# Minibinder interactions with Wag31

The binder covered a surface of Wag31, a cell wall synthesis protein from Actinomycetes, where a short helix runs into a loop of hydrophobic and basic residues, flanked by acidic helices and a second loop. All structures and binding effects described here were inferred by computation, not observed in experiments.

Target sequence: MRIGIFPGMIEGMTPSEIHYIAFRKPPLGKRGYDEDDVDDLLERLERFFRDPAGASMTADDVRKAQFRKPPIGKRGYDTGDVDDFLDQVVNEWPQVKTDQSFPGSHRSAS

Starting 65-residue binder: QPGSYMIYRDLEEFAEKLGKYKDADEALREFLKEYGLYEYPSKRAVEHAREFFAREMEELAAAAQ

Computed backbone of the complex, before any changes:
Amino acid sequence: MRIGIFPGMIEGMTPSEIHYIAFRKPPLGKRGYDEDDVDDLLERLERFFRDPAGASMTADDVRKAQFRKPPIGKRGYDTGDVDDFLDQVVNEWPQVKTDQSFPGSHRSAS
Amino acid sequence: QPGSYMIYRDLEEFAEKLGKYKDADEALREFLKEYGLYEYPSKRAVEHAREFFAREMEELAAAAQ
């Protein structure tokens, strides 16, 4: 065994990066993604990255994720920030047995 | 530069000076001020940063034993 995650070594996306990520609010006058919807996905992602064997989740689940607009009076999370981070998550997905490529994708509010 | 505000590295950099503060709440306030968080961070982000500083300060206290 050579290549992998060692203690004290960061390779790819880590649970800590998911746990601590913070997104900006969208520009004034714009509505981003609903915070609760995004936070729910982040929580699932963190659990998966901490224990991939204990949860069923794929990069495609992240690519297909859609988020509602926030409630009236709330701005939500900046869509660009969320999209960029989730693209990074997909790009750094644990890939030891896949034989397929990852086409890029973006989400839109549903 | 543009894109997600990546708080984890900023937390680690700020942790180098945690010895100046009496507790995690003071550290959190100074962190938010230093990083000019003009966008109100989510409750999730604030609570997670507070947890990080509390844990780091506990470790500093333990290492001083």

## Around the target's short helix and loop

The first variant was S4A/R55P. Binder S4 had grazed target I21, A22, D81 and F85, while R55, in the binder's third helix, had hydrogen-bonded to target Y20. Predicted affinity decreased, and no reliable pose emerged. Proline may have disturbed the helix, but its effect was not isolated.

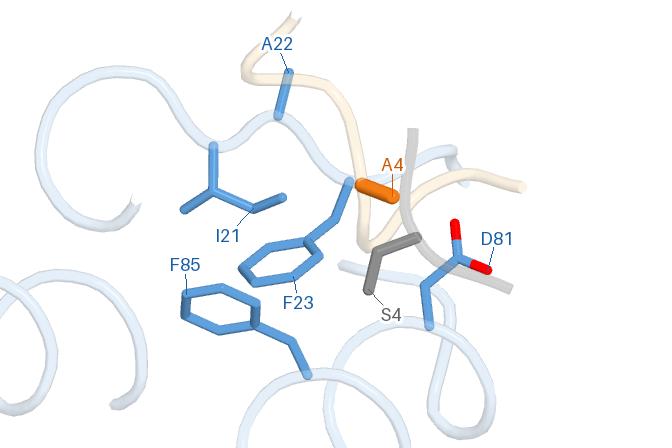
S4A overlaid on the earlier pose, with the old side chain gray, the new one orange and target I21, F23, D81 and F85 blue. These views use one predicted model apiece and draw its polar contacts as dashes; the text goes by what most predictions agree on, which may be fewer bonds.

R44Y/H48L replaced two third-helix residues that had hydrogen-bonded to the target backbone, R44 at I18, H19 and I21, and H48 at H19. The variant was less likely to bind, by the model. It could not be placed with confidence, perhaps because those bonds were lost.

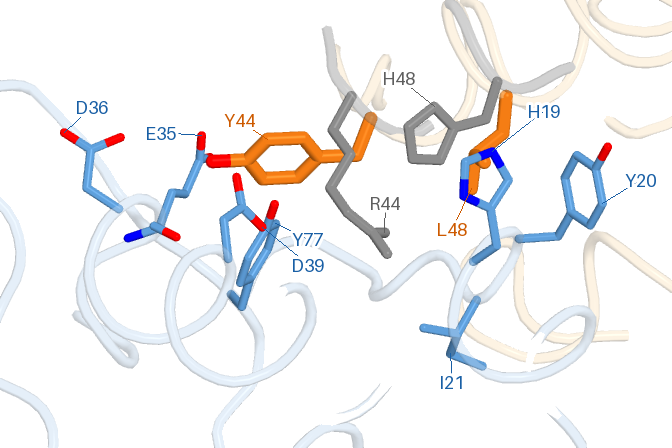
R44Y/H48L overlaid on the earlier pose, near target H19, Y20, I21 and D39.

In I7L/E39D/S42G, binder I7 had brushed target I21, E39 had brushed target K25 and R75, and S42 had rested against target Y77. Predicted affinity increased, and all three replacements were carried forward. In a shifted pose, L7 and D39 formed backbone hydrogen bonds with target Y20 and K25, respectively, and binder R44 gained a salt bridge to target E43. The new seating probably outweighed the few contacts it cost.

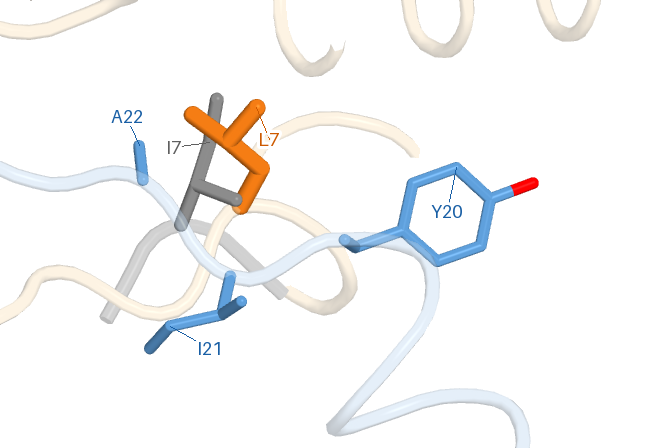
I7L beside target Y20, I21 and A22.

Binder D39Y altered the loop residue now paired with the backbone of target K25. It was predicted to diminish binding greatly, and left no dependable pose. Although the bond had used backbone atoms, this spot near basic target residues seemed to suit an acid better than a bulky ring.

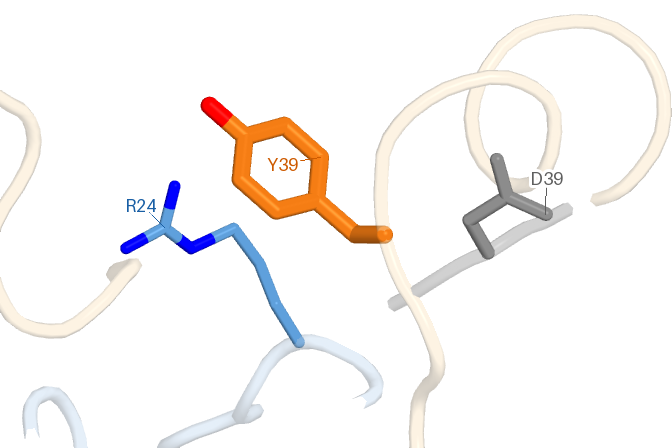
Binder D39Y beside target R24.

Y8F/A45V changed helical residues lying against target Y20 and A22, respectively. Predicted affinity decreased. Both contacts survived, but the pose moved and binder Y5 lost its backbone bond to target A22. Either the missing hydroxyl or the bulkier valine could have been responsible.

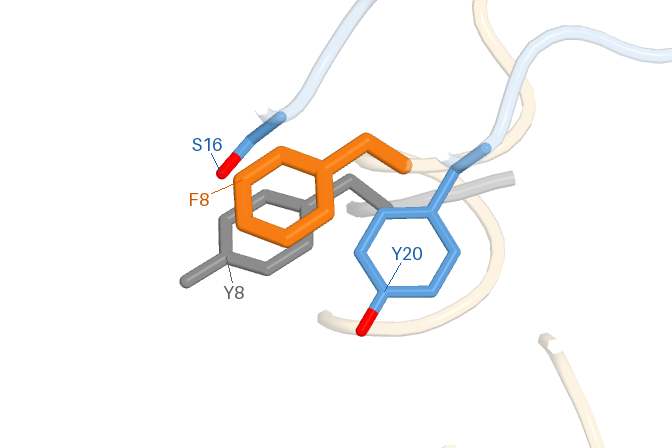
Y8F with target S16 and Y20.

## The acidic patch and the short helix

M6F/R44M/R55N involved M6, which had leaned on target E17, Y20 and I21; R44, salt-bridged to target E43 and E46; and R55, bonded to target Y20. By the model, binding became far less likely. No trustworthy pose remained to help separate the three effects.

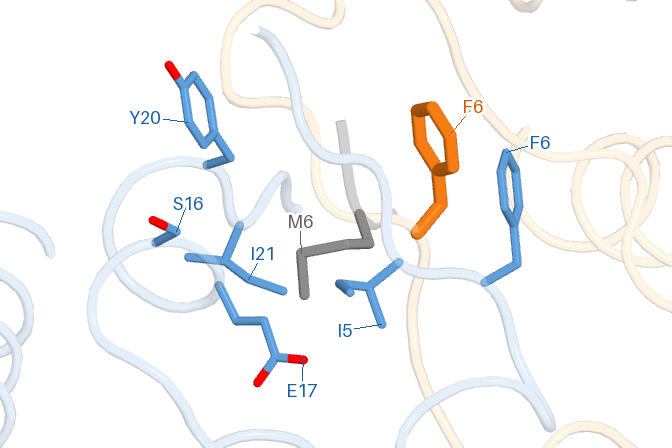
M6F near target E17, Y20 and I21.

R44A trimmed only the arginine, which had also bonded to the backbone of target I18 and lain against target D39 and L42. Predicted affinity decreased sharply, with no reliable pose. Arginine's reach, charge and hydrogen-bond donors apparently matched this acidic patch, and alanine offered none of them.

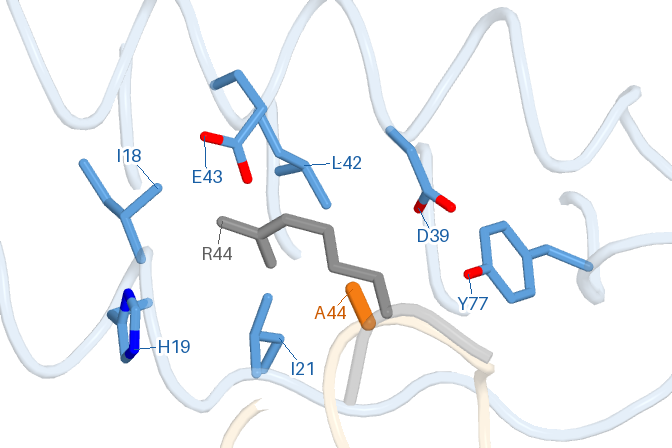
R44A overlaid on the earlier pose, among target I18, D39, L42 and E43.

M6N put a small amide in place of the loop methionine that touched target E17, Y20 and I21. It was predicted to boost binding greatly and was kept. N6 hydrogen-bonded to the backbone of target E17 while still touching Y20, suggesting that a short polar group fitted this edge better than a long hydrophobic one.

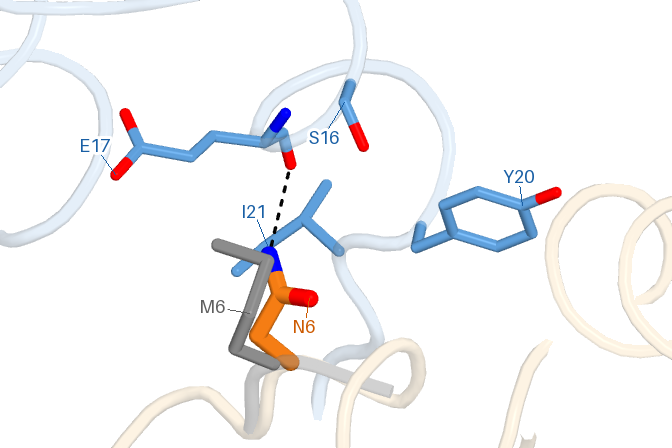
M6N with target S16, E17, Y20 and I21.

Before G3P/H48N, binder G3 had skimmed target R24 and D81, and H48 had contacted target H19 and Y20. Predicted affinity decreased relative to the best design so far. Both positions kept their contacts, and binder R44 gained a bond to the backbone of target H19, so the contacts did not explain the decline.

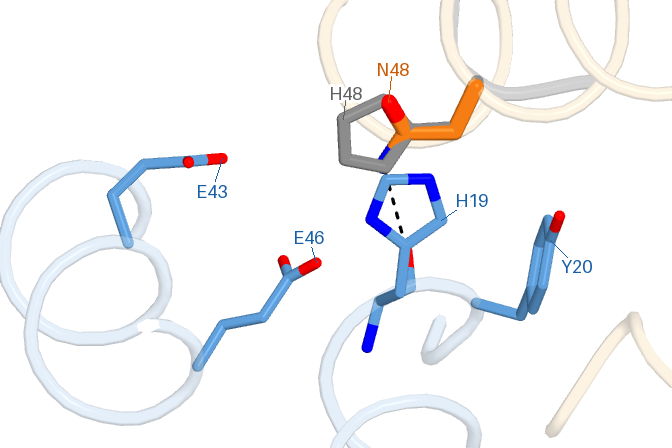
H48N near target H19, Y20, E43 and E46.

S4P replaced a loop serine that by now sat against target I21, F23 and D81. Predicted affinity was essentially unchanged, and the variant was set aside. Proline also reached target D84 and F85, but binder N6 lost its bond to target E17, possibly cancelling the gain.

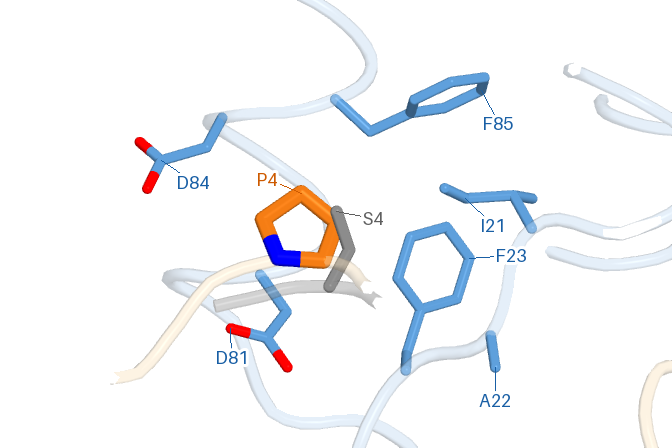
S4P among target I21, F23, D81, D84 and F85.

Y5K/L11Q/R44L replaced Y5, backbone-paired with target A22; L11, resting on target Y20; and the arginine at the acidic patch. The variant was far less likely to bind, by the model, and its placement was uncertain. Judging from R44A, losing the arginine could have sufficed.

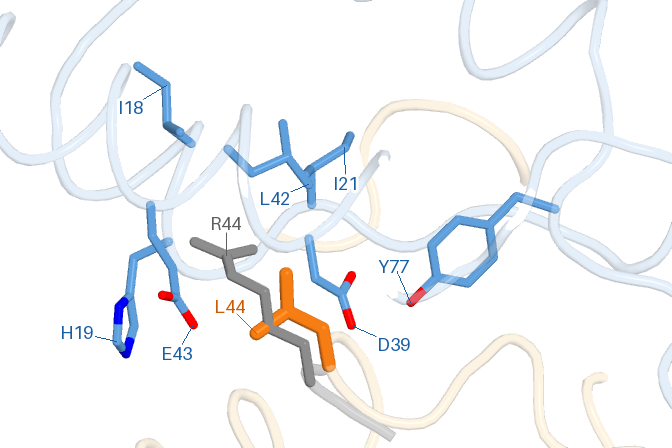
R44L near target I18, D39, L42 and E43.

Y40W/R44Q enlarged a loop residue lying on target F23 and R24 and neutralized the salt-bridging arginine. Predicted affinity decreased steeply. W40 added contact with target A22, and Q44 hydrogen-bonded to target E43, but the salt bridges and the bond to target I18 disappeared. Polarity alone seemed insufficient at position 44.

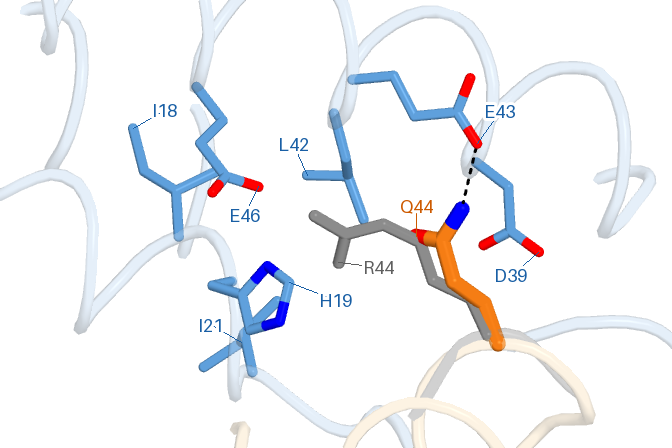
R44Q with target I18, D39, E43 and E46.

K43G/R44M removed that arginine along with K43, which had lightly touched target E35 and Y77. The pair was predicted to diminish binding severely. M44 lay against target D39 and bonded through its backbone to target Y77, but formed no salt bridges, suggesting that length alone was no substitute either.

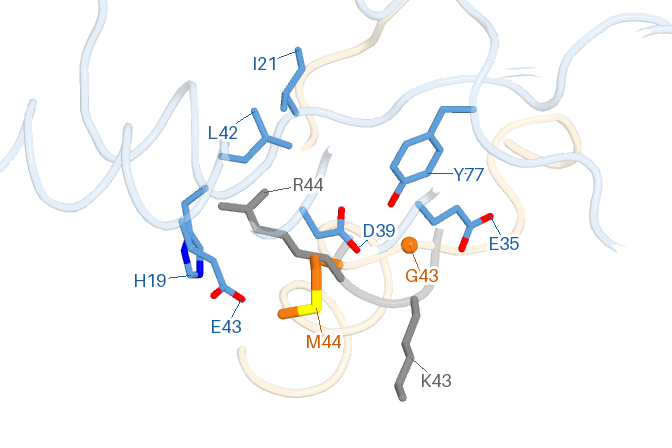
K43G/R44M near target E35, D39, E43 and Y77.

## The binder's loops and first helix

S4P/Y38E combined the proline, at the serine beside target I21, F23 and D81, with a change at Y38, which had no lasting target contact. Predicted affinity increased, and both were retained. P4 again reached target D84 and F85, binder N6 again lost its hydrogen bond, and E38 found no steady partner. Since S4P alone had been neutral, Y38E appeared to make the difference, perhaps through longer-range attraction to the target's basic loops.

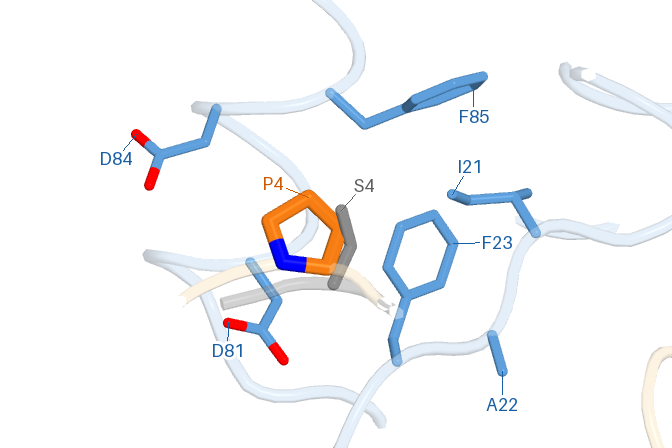
S4P against target I21, F23, D81, D84 and F85.

In P41M/H48N, binder P41 had grazed target A22 and F23, and H48 had engaged target H19 and Y20. The variant was more likely to bind, by the model, and became the best design so far. N48 preserved the histidine's contacts, M41 only brushed target R75, and binder D39 gained a salt bridge to target K25 and a backbone bond to target R75. Binder R44 lost its bridge to target E43 but bonded to the backbone of target H19. Removing proline may have let the loop settle, though P41M was never tested alone.

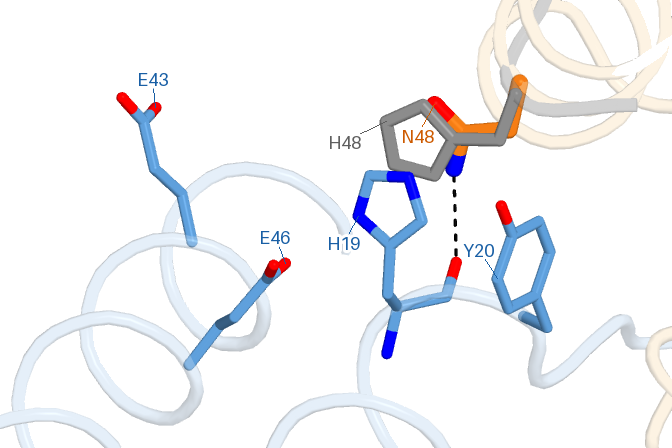
H48N beside target H19, Y20, E43 and E46.

Y5F removed the hydroxyl from a residue backbone-paired with target A22. Predicted affinity decreased. That pairing persisted, but binder D39 lost its new bonds to target K25 and R75, so the hydroxyl may have supported the interface indirectly.

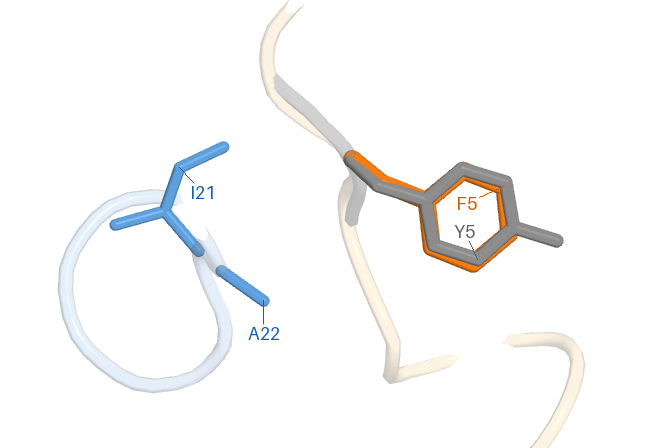
Y5F with target I21 and A22.

N6L/L11V changed N6, by then only skimming target E17, Y20 and I21, and L11, which lay against target Y20. It was predicted to diminish binding greatly. L6 settled against target E17 and I21, but V11 scarcely reached target Y20, and binder D39 lost its salt bridge. Lost polarity at position 6, shorter reach at 11, or both could have contributed.

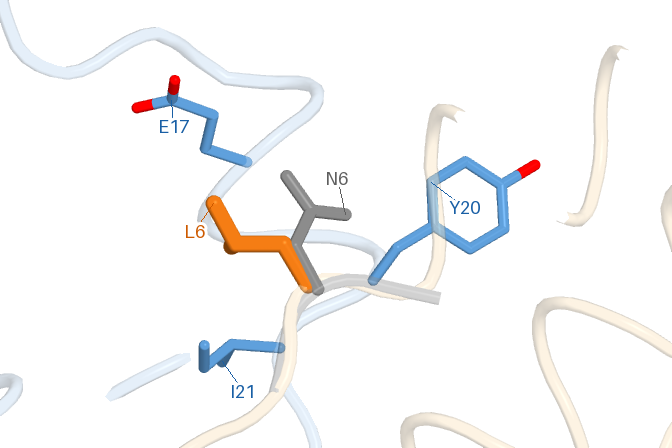
N6L near target E17, Y20 and I21.

## The whole interface

The best design overall carried S4P/M6N/I7L/Y38E/E39D/P41M/S42G/H48N. It had a confidently modelled interface and far higher predicted affinity than the start.

Final sequence: QPGPYNLYRDLEEFAEKLGKYKDADEALREFLKEYGLEDYMGKRAVENAREFFAREMEELAAAAQ

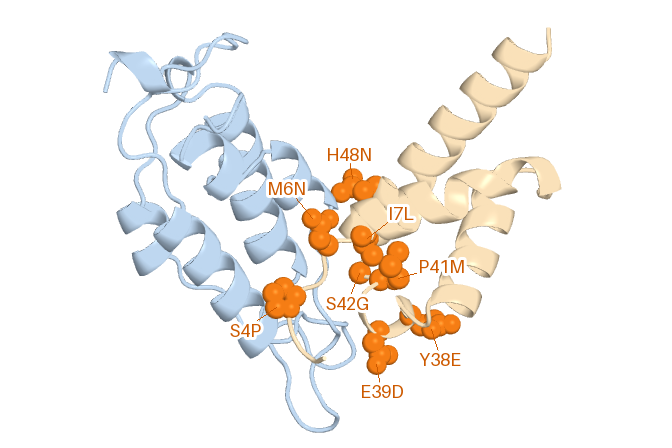
The final complex, with the target pale blue, the binder pale orange and side chains that differ from the start as orange spheres.

Above all, the predictions favored arginine at binder position 44, reaching from the target's acidic helix to its backbone at I18, H19 and I21. Every variant without it fared worse. They also favored a small polar residue at 6, an acid at 39 facing target K25, tyrosine over phenylalanine at 5 and, alongside P4, glutamate at 38. In the preferred model, binder Y5 and L7 paired with the target backbone, Y8, L11, N48 and F52 gathered around target Y20, and P4 and Y40 covered target F23, though most of these were not tested singly.

The predictions argued against a neutral residue at 44 and a bulky aromatic at 39. Less certainly, because other replacements came with them, they disfavored leucine or phenylalanine at 6, a shorter or polar side chain at 11, and proline within the third helix.